# Side-chain swaps in a minibinder against an SMP-30/Gluconolactonase/LRE-like protein

Target, an SMP-30/Gluconolactonase/LRE-like region domain-containing protein from Burkholderiaceae: MLLSNADGRVTGRPVPDDRRNFKPAFYPRGVVFGPDGLLYVAARGGPISTNPDDALIAYLLRFNPFSRKLVDVFASNKTVPELHRPEALVFDREGNLWITSFHNNSDPNDTDKILKLSGRTGRLLDSISLWTTGNPRATAQAILFRPDGKLFIPITGTASETTGQVRRCDTKTKQCDVIVPANSVGGPLQSPWFLIFRNSDPATLSYKGR

Starting 69-residue minibinder: MIRITSVSLSGNKLRIEFETDEGKYYSEFQIVYNSKDPDLMVLKPIYSSFRNGPFDKFFLRFVYRFLKR

Computed backbone of the complex, before any changes:
Amino acid sequence: MLLSNADGRVTGRPVPDDRRNFKPAFYPRGVVFGPDGLLYVAARGGPISTNPDDALIAYLLRFNPFSRKLVDVFASNKTVPELHRPEALVFDREGNLWITSFHNNSDPNDTDKILKLSGRTGRLLDSISLWTTGNPRATAQAILFRPDGKLFIPITGTASETTGQVRRCDTKTKQCDVIVPANSVGGPLQSPWFLIFRNSDPATLSYKGR
Amino acid sequence: MIRITSVSLSGNKLRIEFETDEGKYYSEFQIVYNSKDPDLMVLKPIYSSFRNGPFDKFFLRFVYRFLKR
Repeated sequence: MLLSNADGRVTGRPVPDDRRNFKPAFYPRGVVFGPDGLLYVAARGGPISTNPDDALIAYLLRFNPFSRKLVDVFASNKTVPELHRPEALVFDREGNLWITSFHNNSDPNDTDKILKLSGRTGRLLDSISLWTTGNPRATAQAILFRPDGKLFIPITGTASETTGQVRRCDTKTKQCDVIVPANSVGGPLQSPWFLIFRNSDPATLSYKGR
Repeated sequence: MIRITSVSLSGNKLRIEFETDEGKYYSEFQIVYNSKDPDLMVLKPIYSSFRNGPFDKFFLRFVYRFLKR
């Protein structure tokens, strides 16, 4: 499934015009094929806004990639209140789903984080906090498993040299370290967005069956 | 549909040109290598025509196969 076109052009378009049936409409962000062969789409409600708190509505949708029909709303901010402005998602080897979520600025108990959802039910199983009060936001732009099972998370920085980095997390212990620091040879990292492992095709990492 | 029409690497600068039904676009990334994990390549955007779309992993697979060569 590929990029949906807002003017409704057809041919190779993965997302049917179901957006009109959503209130507010969904805007797709990240996609992945699940172990069940469905296309999982992380989306936010409403148009993209410069104010991250204006659109805390989030959807995790499942599409049949062959019929191109919506199967269901697998999760949303109504069933997973911690889910806000998701950008990326990936399945682990156990068939559970890891999804990025930004903190709600209006909730002092919230954080920037990665959520673990049940691959069967879409219920929240666990989370890894990426941010603590008093520090710059830790806005994850992607997530990817290395073949060894560690989760890698590029965090976009601001103009500050202290925020852009790549974290490596053990999903069992939730311990993370900074594998690529904000300042390294070649200058500040600032806005890491995508990751590639040279020896691992991304389409086959942890979310692809045999 | 997105169709990648060119991928080029000059030093550590990766350029991807692509077409959609809406026009022609490009993105440029600086590849940052890491001595602690020599398999890891970080793509840091220099310029990107796309706004947070649903094609991140599809681009990465194409870029992976280009860079593997």

Initially, the binder's fourth strand pairs through backbone hydrogen bonds with the target strand carrying W193, F194 and I196. Its helix covers nearby hydrophobic surface, including target V31 and F33. All structures and binding effects here, however plausible, are computed rather than measured.

Each variant is built from and compared with the parent sequence, the best design so far.

## 1. F55P

Q: Binder F55, in the helix, contacts target L3. What does F55P do?

A: It scores about level with the parent sequence and is not kept. Proline loses that contact and only grazes target F194, suggesting that the ring contributes little.

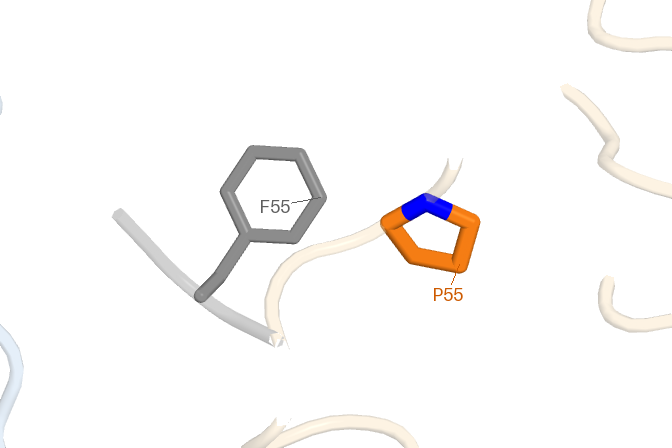
F55P, with the old side chain gray and the new orange; target residues, blue in other close-ups, are too distant to appear. In every panel, a dashed line is a polar contact in that particular model; the text goes by what most predictions agree on, which may be fewer bonds.

## 2. K44E

Q: Binder K44, on the fourth strand, touches target L189. How does the charge reversal K44E fare?

A: It is expected to enhance affinity and is kept. The pose shifts, and glutamate contacts the target loop from L189 to P192, hydrogen bonding to its backbone at Q190 and S191. A carboxylate can accept bonds from backbone amides, which lysine's amine cannot, and this probably explains the gain.

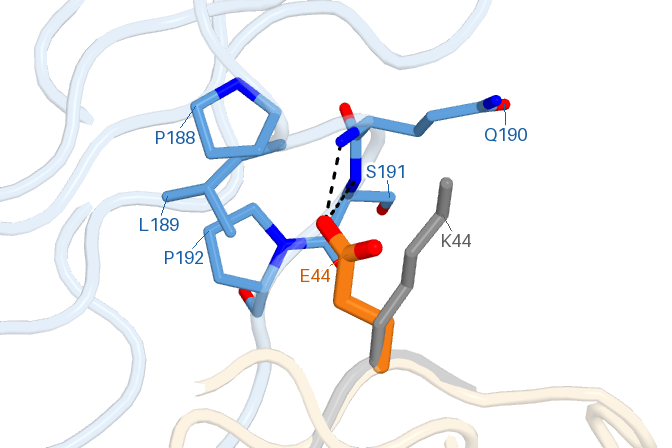
K44E beside the target loop from P188 to P192.

## 3. D37L/M41E/L43F

Q: Binder loop residue D37 forms a salt bridge with target R146. On the fourth strand, M41 contacts target I196 and R198, and L43 contacts target F194 and I196. What follows from D37L/M41E/L43F?

A: The predicted effect is positive, and all three swaps carry forward. In a shifted pose, L37 rests against target R146, F152 and I179, E41 keeps only its backbone pairing, and F43 retains leucine's partners. Better hydrophobic burial may be responsible, though no swap is isolated.

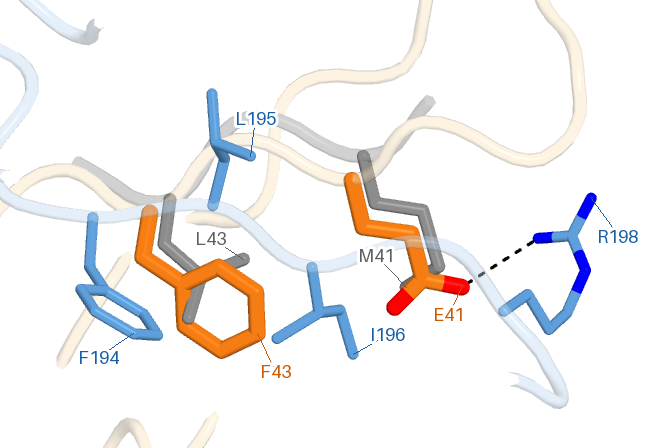
L43F and M41E with target F194, L195, I196 and R198.

## 4. F62Y/Y64F

Q: In the binder's helix, F62 contacts target A203, while Y64 brushes target R198. What happens with F62Y/Y64F?

A: The calculation favors the pair, which joins the parent sequence. The binder repositions, with Y62 against target L3 and V31, and F64 against target F194. Removing the hydroxyl at 64 may suit that nonpolar surface, but either swap could be responsible.

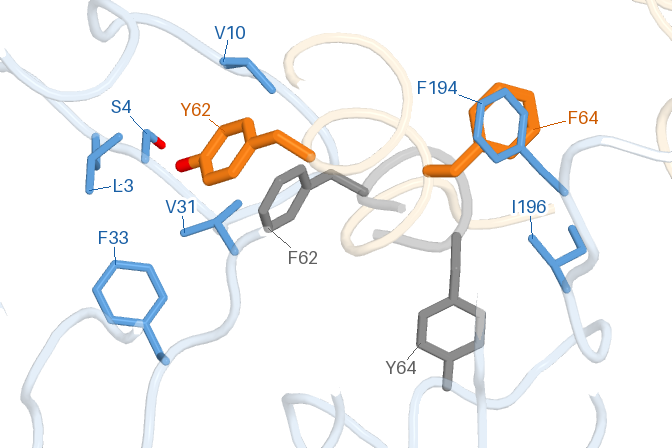
F62Y/Y64F with target residues including L3, V31, F33 and F194.

## 5. M1Y/D21E

Q: In the binder's loops, M1 contacts target T11 and D21 grazes target R13. How does M1Y/D21E compare?

A: It scores far below the parent sequence and is dropped. Y1 meets target G12, and E21 gains a salt bridge with target R13. These contacts do not explain the loss.

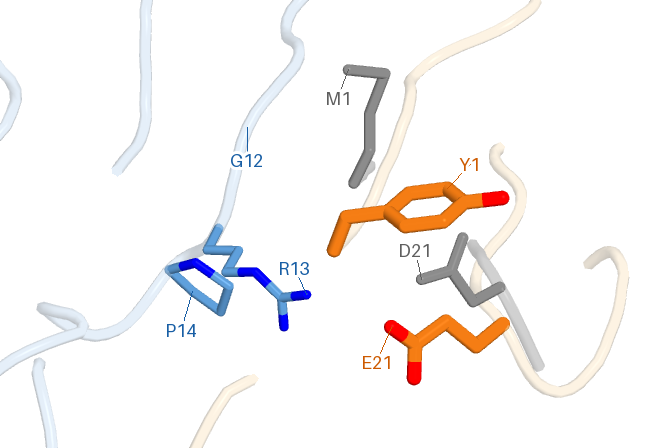
M1Y/D21E near target G12, R13 and P14.

## 6. P45H/Y62F

Q: Binder P45, on the fourth strand, lies against target W193, and helix residue Y62 against target L3 and V31. What does P45H/Y62F do?

A: It is expected to hurt, so the parent sequence stands. The pose shifts; H45 still meets target W193, but F62 only skims target F33. Losing either tyrosine's packing or proline's rigidity could be the cost.

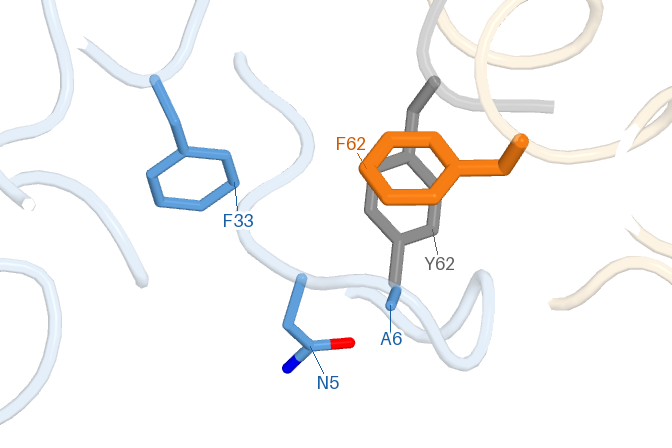
Y62F with target N5, A6 and F33.

## 7. F43I/E44L

Q: On the binder's fourth strand, F43 contacts target F194, L195 and I196, while E44 hydrogen bonds to target Q190 and S191. What about F43I/E44L?

A: The predicted effect is negative, and neither swap stays. In a shifted pose, I43 loses target I196 and L44 touches only target P192. Leucine's side chain cannot hydrogen bond, which likely contributes.

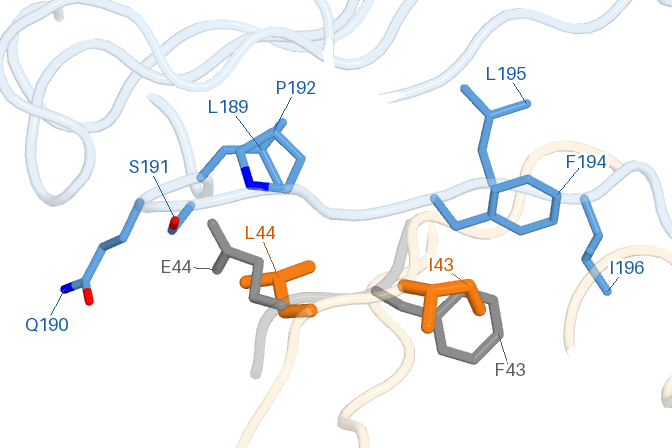
F43I/E44L with target L189 to P192 and F194 to I196.

## 8. N52D/R65P

Q: Binder loop residue N52 has no steady partner, while helix residue R65 touches target V32 and hydrogen bonds to the backbone of target L89. How does N52D/R65P fare?

A: This variant scores above the parent sequence and replaces it. P65 meets target I196, D52 grazes target P28, and the shifted pose brings binder D56 against target W193. Proline often disrupts helices, but near this one's end it may allow a better fit; the swaps' contributions remain unseparated.

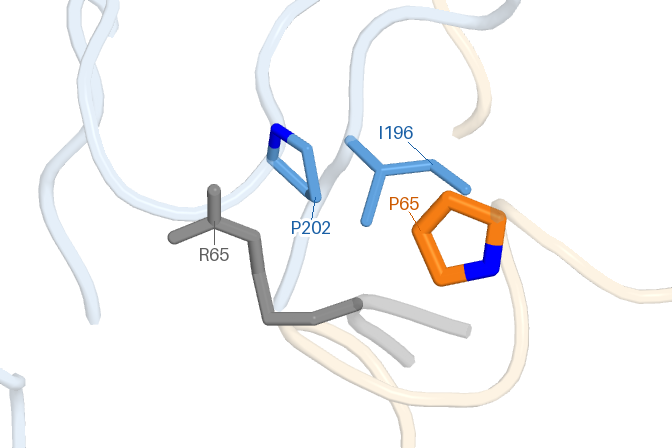
R65P with target I196 and P202.

## 9. F43L/P45R/F58K

Q: Binder strand residues F43 and P45 together cover target W193 to I196, and helix residue F58 contacts target L2, V31 and F33. What does F43L/P45R/F58K do?

A: It is strongly disfavored by the calculation and discarded. L43's packing narrows to target F194, R45 keeps target W193, and K58 makes only glancing contacts. A charge replacing a ring on a hydrophobic patch is a plausible cause, though not an isolated one.

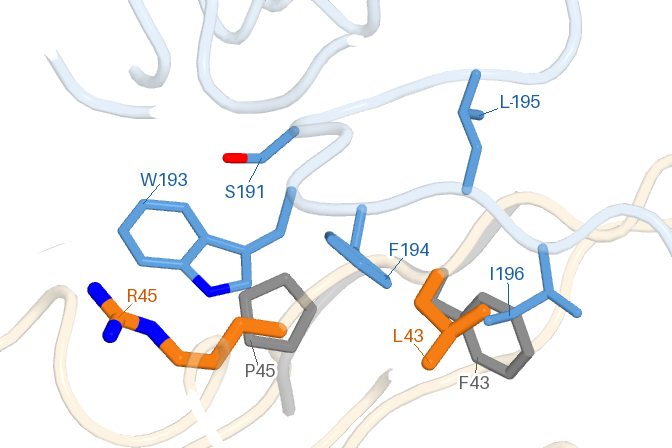
F43L and P45R with target S191 and W193 to I196.

## 10. M1F/R69L

Q: At the binder's ends, M1 now lacks a steady contact, and R69 lies against the similarly charged target R198. What comes of M1F/R69L?

A: It is expected to reduce affinity sharply and is not kept. The pose shifts, with F1 brushing target R13 and L69 brushing target I196. Packing lost elsewhere, at target P28, P192 and W193, may outweigh any relief of repulsion.

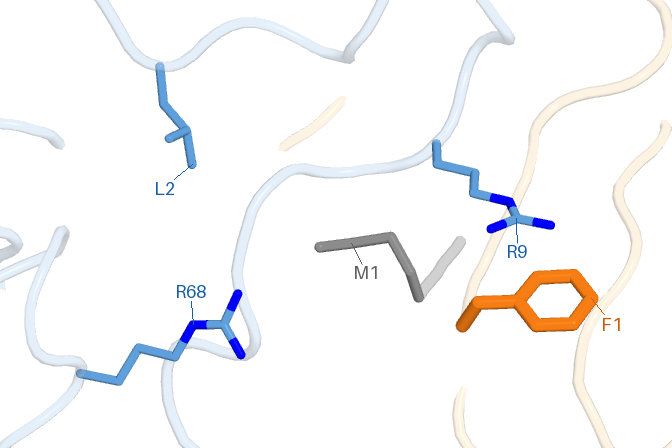
M1F with target L2, R9 and R68.

## 11. V42I/F43W/E44D

Q: On the binder's fourth strand, V42 contacts target V166, L189 and P192, F43 covers target F194 to I196, and E44 bonds to target Q190 and S191. How does V42I/F43W/E44D compare?

A: It scores below the parent sequence, which stays. I42 trades target P192 for V180, W43's packing shrinks to target F194, and D44 keeps the hydrogen bonds. The extra bulk at 42 or 43 may fit less well.

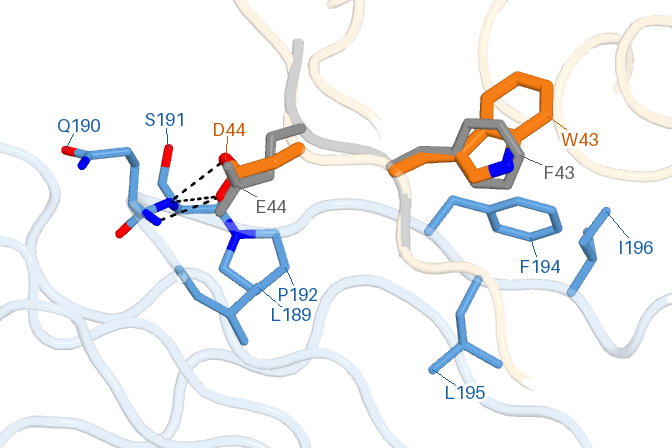
E44D and F43W with target residues including Q190, S191 and F194.

## 12. E41D

Q: Binder strand residue E41 pairs with target I196 and now forms a salt bridge with target R198. What does E41D do?

A: The swap is expected to hurt and is dropped. Aspartate keeps the same contacts, so they offer no explanation; its shorter reach might strain the salt bridge.

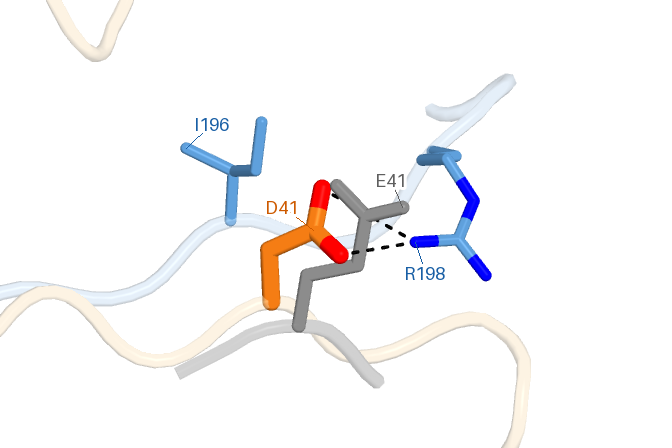
E41D with target I196 and R198.

## 13. L37F

Q: Binder loop residue L37 rests against target F152 and I179. What happens with L37F?

A: The predicted effect is roughly neutral, and leucine stays. Phenylalanine keeps those partners and adds target R146, suggesting that either hydrophobic side chain suffices.

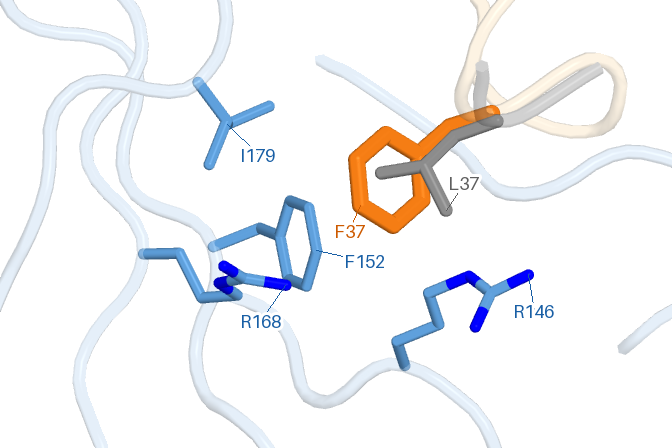
L37F with target R146, F152, R168 and I179.

## 14. E44K/K57Q

Q: Binder strand residue E44 bonds to target Q190 and S191. Helix residue K57 forms a salt bridge with target E87, bonds to the target backbone at R29, E87 and Q141, and touches target W193 and F194. How does E44K/K57Q fare?

A: The calculation disfavors it, leaving the parent sequence unchanged. K44 touches only target L189, while Q57 bonds to the target backbone at V31 and E87 without a salt bridge. Variant 2 suggests that losing glutamate matters; K57Q may add to the cost.

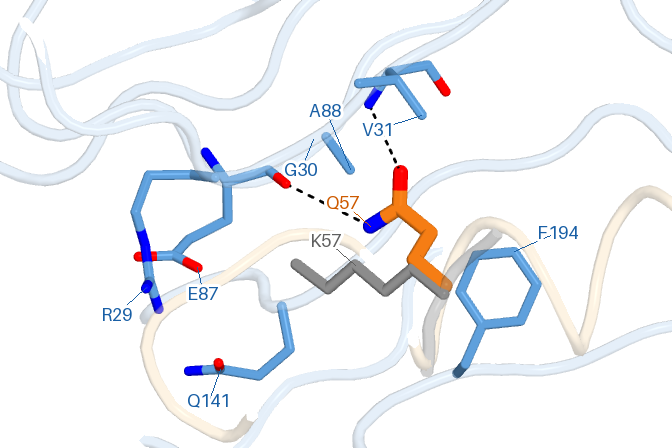
K57Q with target residues including R29, V31, E87 and Q141.

## 15. E22W/F29I/F66L

Q: Binder loop residue E22 has no steady partner, F29 on the third strand contacts target W193, and helix residue F66 contacts target P202. What does E22W/F29I/F66L do?

A: It scores about the same and is not adopted. W22 reaches target R9 and V10, I29 keeps target W193, and L66 loses its contact. Gains and losses may cancel.

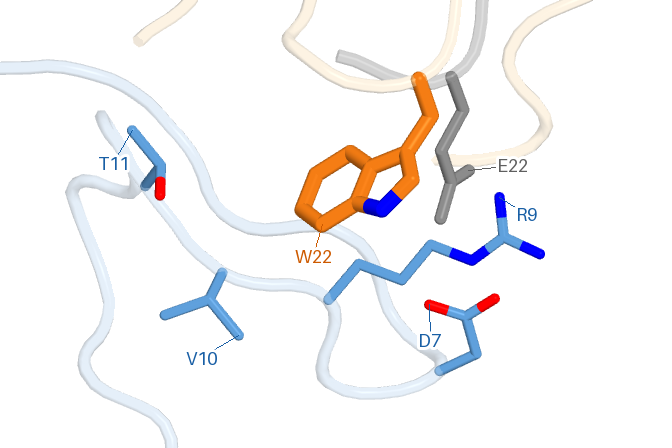
E22W with target D7, R9, V10 and T11.

## What this target wants

The best design is variant 8, which carries D37L/M41E/L43F/K44E/N52D/F62Y/Y64F/R65P and scores far above the start, with a confidently predicted interface.

Its sequence: MIRITSVSLSGNKLRIEFETDEGKYYSEFQIVYNSKLPDLEVFEPIYSSFRDGPFDKFFLRYVFPFLKR

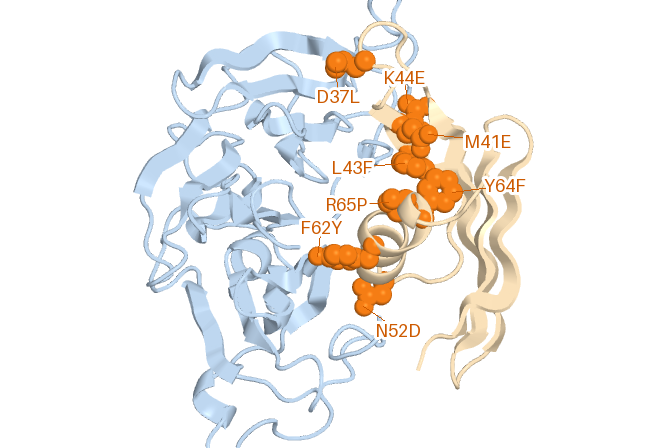
The final complex, with the target pale blue, the binder pale orange and changed side chains as orange spheres.

The predictions favor a binder strand paired with target W193 to I196. The clearest preferences, from single swaps, are glutamate over lysine at binder position 44, bonding to the target loop backbone, and glutamate over aspartate at 41, beside target R198. Position 37 accepts leucine or phenylalanine against target F152 and I179.

Combined swaps more tentatively support V42, F43 and P45 on the binder's strand. In its helix, they support K57 beside target E87, aromatic F58 and Y62 around target F33, and nonpolar F64 and P65 against target I196.

The predictions argue against charge at binder position 58, smaller or larger replacements for F43, and losing E44's hydrogen bonds. Both variants with an aromatic residue at position 1 also score far lower, although each carries another swap.